The target was a SymE family type I addiction module toxin from Bacillota.

Target sequence: MFTRKEHRFFNDPYFKIVREEQQYIEVQSVNTGHCWNVFKNQFEPTCKVKLYHKHKSTDQYYHEHRQCRTVAEAIKEIKEHDEYVLQEAERKKNREANASEQETRHLKVYETSGYKYKPTPMIMLKGEWLRSWGFDAGAEVDVVCEGDGRLVIKAVNE

Starting binder: DDDFEIELRAKILDDDDFKKLYFKAKRKKGKDYLELYAFSNKDGDVSFLVDFNGKKGKFYIVTLKDPTLSDIIEFIDEEKKKFFKKDR

All structures and binding effects described here were computed, and none was measured.

The first mutant, p.Phe39Tyr, lowered computed binding. Phe39, on the binder's third strand, had rested against the target's Gln23, Phe39 and Phe43, whereas tyrosine kept only Gln23. The added hydroxyl was probably hard to accommodate beside the target's aromatic rings.

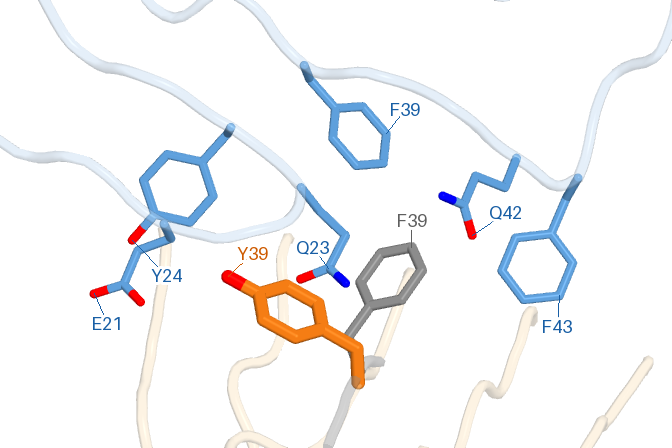
The p.Phe39Tyr substitution near target Gln23, Phe39 and Phe43, with the old side chain in gray, the new one in orange and target residues in blue. These views use one predicted model apiece and draw its polar contacts as dashes; the text goes by what most predictions agree on, which may be fewer bonds.

With p.Phe59Met, computed binding was essentially unchanged, and phenylalanine stayed. Both residues, on the binder's fifth strand, lay against target Asn37, Tyr52 and Tyr62 and formed a backbone hydrogen bond with Tyr62. Despite some reshuffling of nearby packing, a flexible hydrophobic chain seemed to serve as well as a ring.

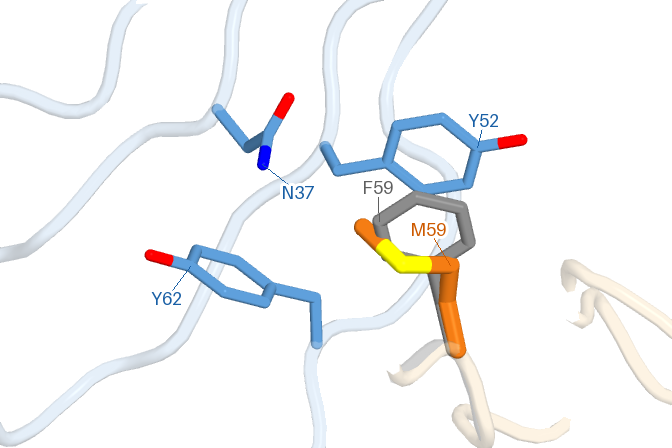
The p.Phe59Met substitution with target Asn37, Tyr52 and Tyr62.

Computed binding went down with p.Gly57Ile. The binder's loop glycine had only grazed target Tyr62 and His63; isoleucine packed against both, reached Tyr52 and added a backbone hydrogen bond to Tyr62. However, binder Asp51 lost its hold on target Tyr52, and binder Leu49 moved from target Tyr24 to Tyr52. The branched residue may have forced a rearrangement that cost more than it gained.

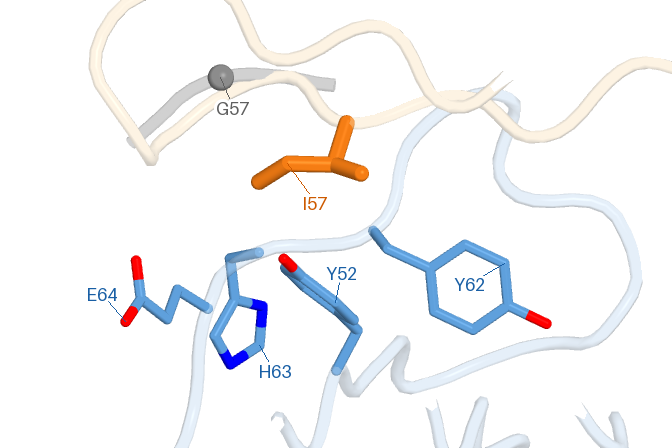
The p.Gly57Ile substitution with target Tyr52, Tyr62, His63 and Glu64, the old binder overlaid on the new pose.

The p.Lys58His mutant sent computed binding sharply down. Histidine lay against target Tyr61 from the binder's fifth strand, just as lysine had, so the contacts did not explain the drop.

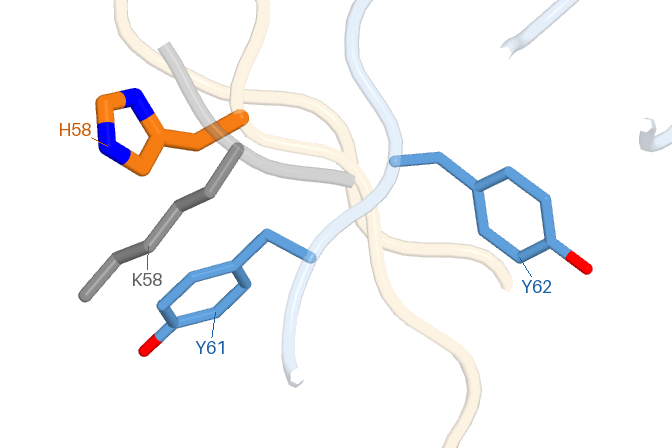
The p.Lys58His substitution with target Tyr61 and Tyr62.

For p.Thr63Asp, computed binding went up, and this mutant became the parent sequence. Thr63, further along the binder's fifth strand, had made no lasting contact with the target. Aspartate formed a salt bridge with target Arg19, and this new charge pair was the likely source of the gain.

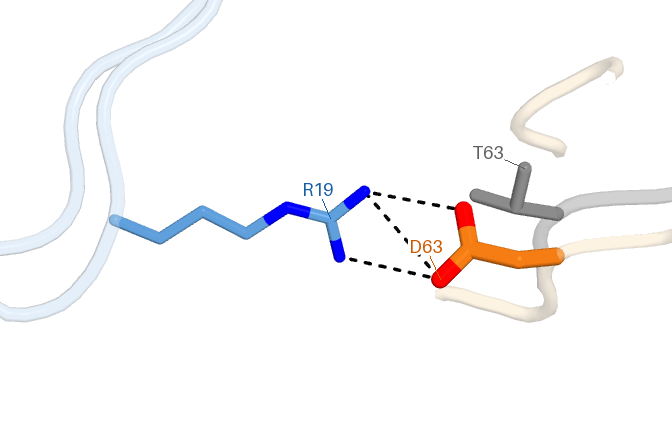
The p.Thr63Asp substitution with target Arg19.

A steep fall in computed binding followed p.Lys58Thr. Threonine still touched target Tyr61, though binder Lys55 came away from target Glu64. Taken with the histidine result, this suggested that position 58 depended on lysine's length or positive charge, both of which can suit an aromatic face.

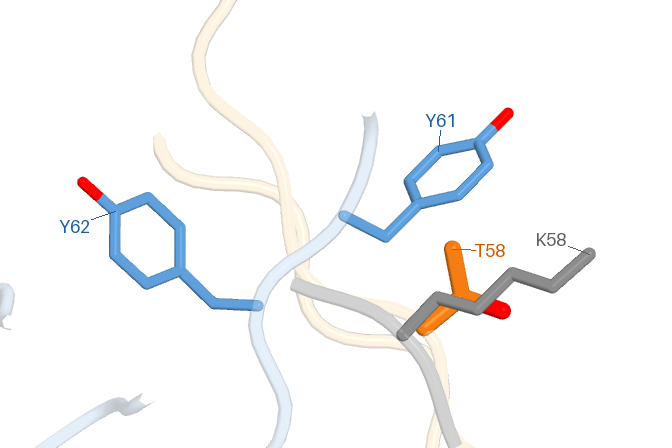
The p.Lys58Thr substitution with target Tyr61 and Tyr62.

The p.Tyr22Arg substitution brought computed binding down. Tyr22, on the binder's second strand, had leaned on target Phe43. Arginine kept that contact and gained a salt bridge to target Glu44, while the contact between binder Lys55 and target Glu64 disappeared. Perhaps the exposed charge pair could not make up for losing ring-against-ring packing.

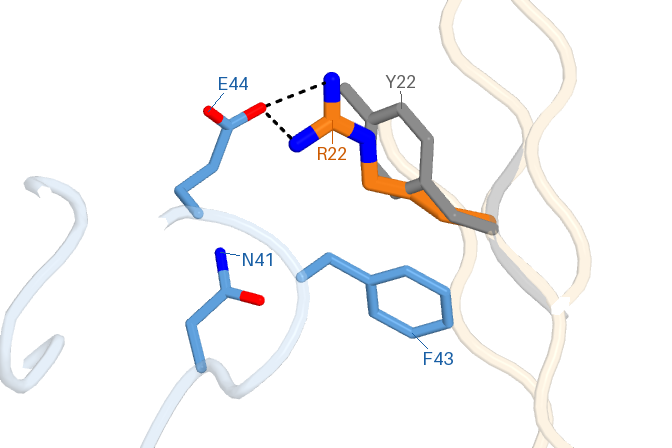
The p.Tyr22Arg substitution with target Asn41, Phe43 and Glu44.

With p.Asp51Ile, computed binding dropped a long way. Asp51, on the binder's fourth strand, had packed against target Tyr52 and hydrogen-bonded to it, despite lying near the like-charged target Glu64. Isoleucine hardly reached Tyr52; binder Tyr37 also lost its hydrogen bond to target Lys50, and binder Lys55 left Glu64. The polar interaction apparently mattered more than relieving the repulsion.

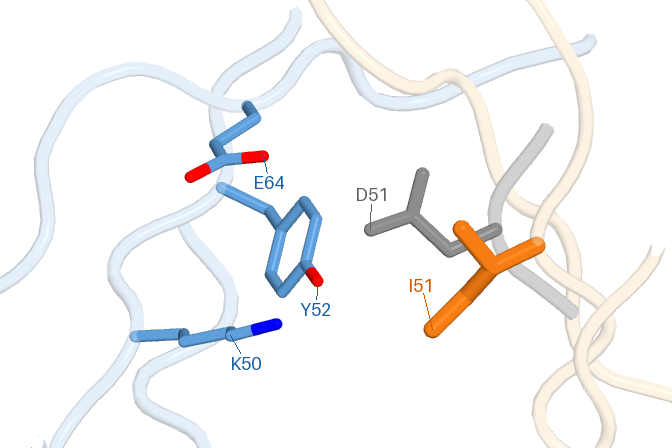
The p.Asp51Ile substitution with target Lys50, Tyr52 and Glu64.

Computed binding declined for p.Arg9Leu. From the binder's first strand, Arg9 had lain along target Phe43 and hydrogen-bonded to its backbone. Leucine, shorter and without a side-chain donor, only brushed that residue, which probably accounted for the loss.

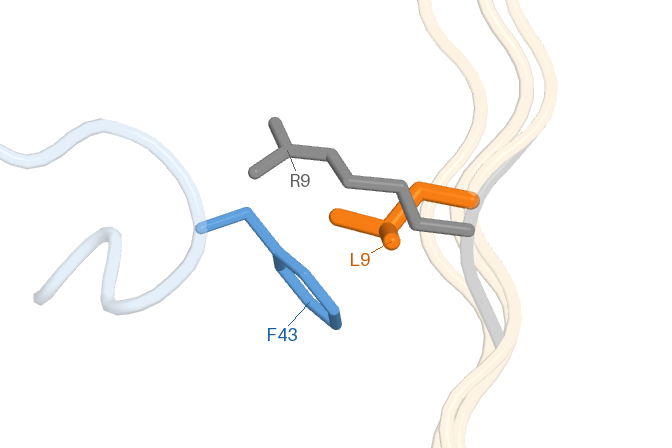
The p.Arg9Leu substitution with target Phe43.

The p.Lys20Leu mutant left computed binding about level and was not kept. Lys20, on the binder's second strand, had touched target Phe43, and leucine touched both Gln42 and Phe43. Elsewhere, gains such as a salt bridge from binder Asp51 to target Lys50 seemed to offset losses such as the packing of binder Phe39 on target Phe43.

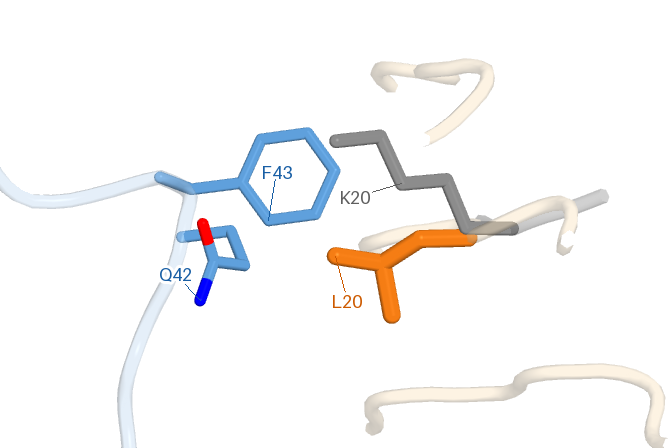
The p.Lys20Leu substitution with target Gln42 and Phe43.

After p.Tyr60Asp, computed binding was much lower. Aspartate on the binder's fifth strand still met target Tyr61, but a small carboxylate was presumably a poor replacement for a broad ring. The disturbance also spread, with binder Phe59 leaving target Asn37 and binder Lys55 leaving target Glu64.

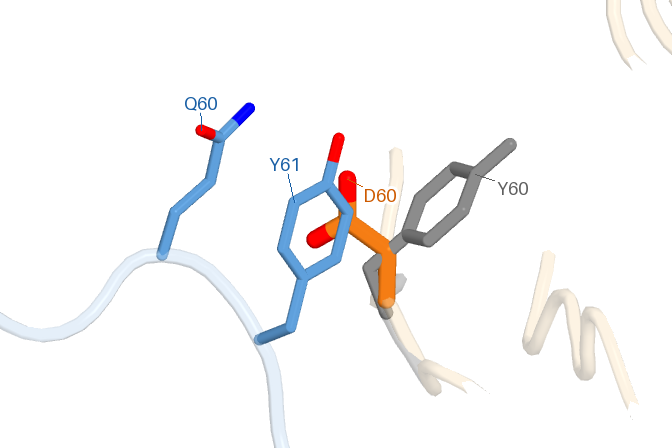
The p.Tyr60Asp substitution with target Gln60 and Tyr61.

The p.Phe39Glu substitution drove computed binding far down. No reliable bound arrangement emerged, so glutamate's contacts could not be read. Since tyrosine had also hurt here, the patch formed by target Gln23, Phe39 and Phe43 seemed to disfavor polar groups, and a charge especially.

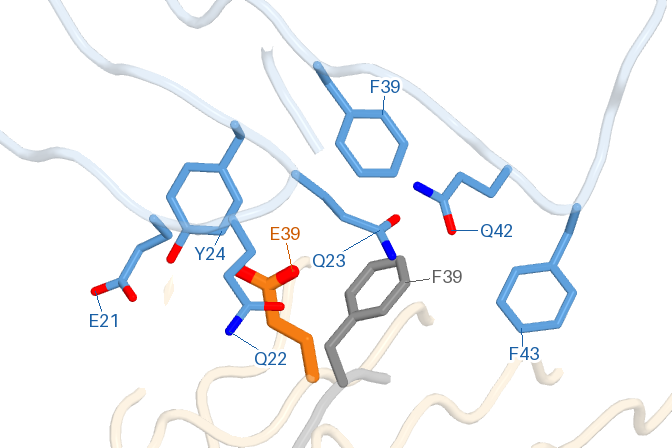
The p.Phe39Glu substitution with target Glu21, Gln23, Phe39 and Phe43.

Computed binding held steady with p.Glu35Asp, and the parent sequence was retained. Glu35, on the binder's third strand, had formed a salt bridge with target Lys50 while sitting close to the like-charged target Glu44. The shorter aspartate kept the bridge and avoided Glu44, to no evident benefit.

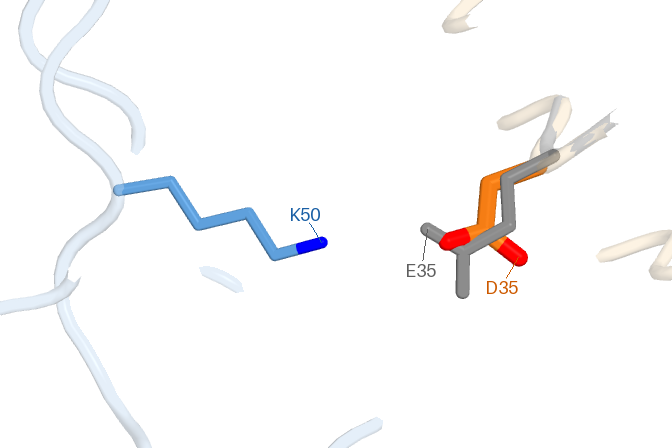
The p.Glu35Asp substitution with target Lys50.

For p.Tyr37Met, computed binding went down. Tyr37, on the binder's third strand, had packed against target Phe39, Asn41 and Phe43 and hydrogen-bonded to Asn41 and Lys50. Methionine kept only the phenylalanine contacts, suggesting that tyrosine's polar tip contributed alongside its ring.

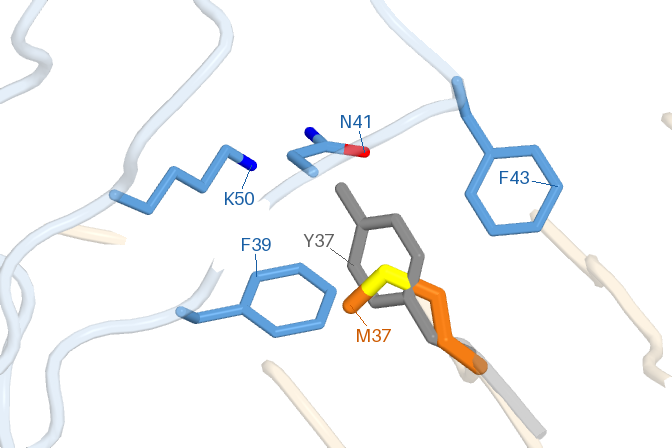
The p.Tyr37Met substitution with target Phe39, Asn41, Phe43 and Lys50.

The p.Leu49Gln mutant reduced computed binding. Like leucine, glutamine reached from the binder's fourth strand to target Tyr24 and Phe39, but its amide was probably less comfortable against those rings. Binder Tyr37 also lost its packing and hydrogen bond with target Asn41.

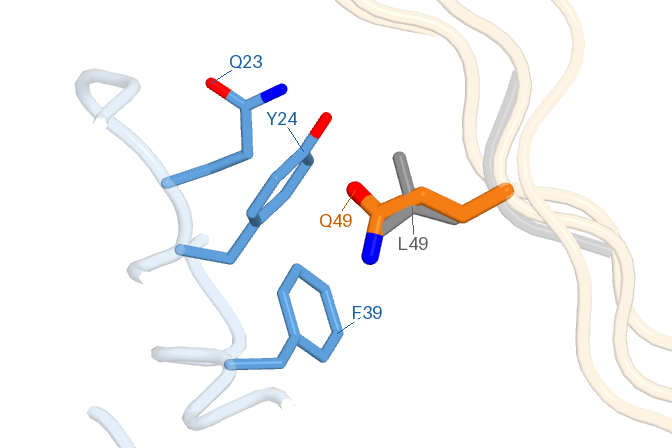
The p.Leu49Gln substitution with target Gln23, Tyr24 and Phe39.

With p.Glu35Lys, computed binding rose, and the substitution joined Asp63 in the parent sequence. Reversing the charge gave up the salt bridge to target Lys50, now a like-charged neighbor, for packing and a salt bridge with target Glu44. Binder Tyr22 and Tyr37 both gained hydrogen bonds to Glu44, with Tyr37 releasing target Asn41. Because aspartate had avoided Glu44 without benefit, the gain probably came from building this network around it.

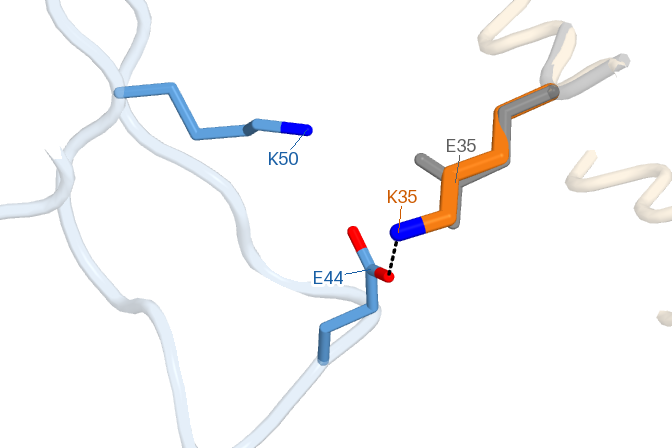
The p.Glu35Lys substitution with target Glu44 and Lys50.

Made again in this parent sequence, p.Gly57Ile took computed binding down heavily. Where glycine had scarcely met the target, isoleucine contacted Tyr52, Tyr62, His63 and Glu64 and again formed a backbone hydrogen bond with Tyr62. Across the interface, though, binder Tyr22 let go of target Glu44, and binder Tyr37 stopped packing against it. In both backgrounds, bulk in this loop appeared to shift the binder at the expense of existing contacts.

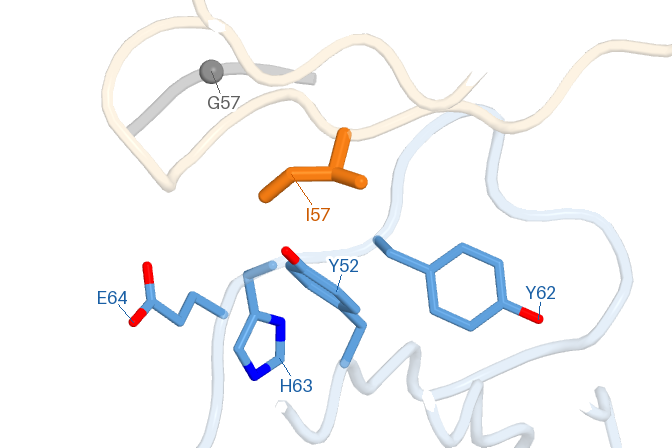
The p.Gly57Ile substitution in the Lys35-containing binder with target Tyr52, Tyr62, His63 and Glu64, the old binder overlaid on the new pose.

The p.Ser40Ala substitution made no appreciable difference to computed binding and was not adopted. Neither serine nor alanine at this third-strand position of the binder made a persistent contact with the target.

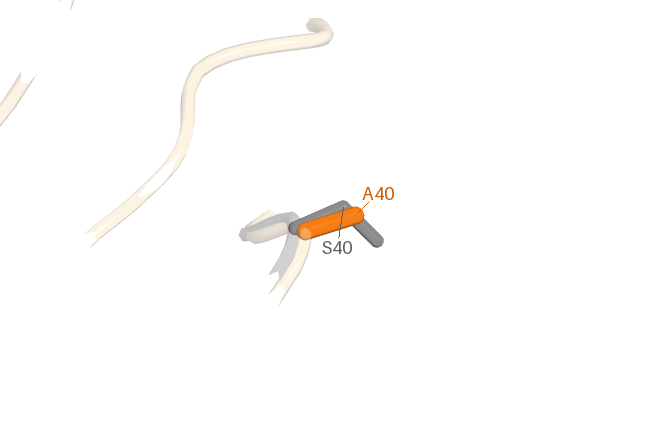
The p.Ser40Ala substitution, with no target residue near enough to be drawn.

The best design was therefore p.Glu35Lys + p.Thr63Asp, with higher computed binding than the starting binder and a confidently predicted interface.

Final binder: DDDFEIELRAKILDDDDFKKLYFKAKRKKGKDYLKLYAFSNKDGDVSFLVDFNGKKGKFYIVDLKDPTLSDIIEFIDEEKKKFFKKDR

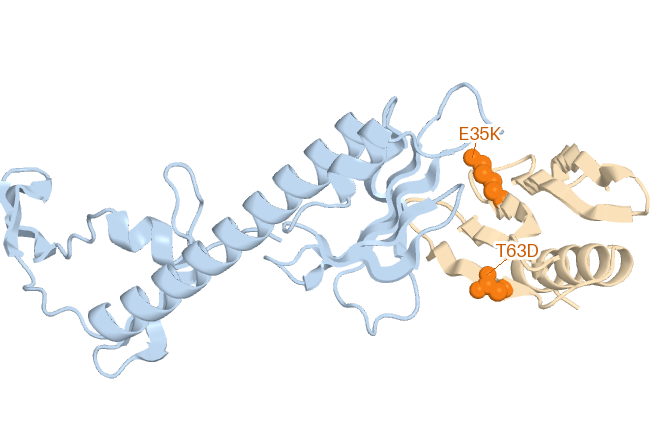
The whole final complex, with the target in pale blue, the binder in pale orange and the substituted side chains, Lys35 and Asp63, as orange spheres.

The predictions favored a binder that covered this target's exposed aromatic residues and matched the charges around them. Against target Tyr24, Phe39 and Phe43, they preferred nonpolar side chains, with leucine at binder position 49 and phenylalanine at 39. Around target Phe43 and Glu44, they favored Arg9, Tyr22 and Tyr37, which combined packing with hydrogen bonding. Near target Tyr52, Tyr61 and Tyr62, the preferred binder residues were Asp51, Lys58, Tyr60 and a large hydrophobic residue at 59, either phenylalanine or methionine. The predicted gains came from a positive side chain at 35 facing target Glu44 and a negative one at 63 facing target Arg19, while positions 20 and 40 tolerated the changes tried.

The predictions argued against polar groups at binder positions 39 and 49, aliphatic replacements for the hydrogen-bonding residues at 9, 37 and 51, shorter side chains at 58 and 60, arginine at 22, and a bulky residue in place of Gly57. New contacts alone were no guarantee of higher computed binding, particularly when established ones were lost in exchange.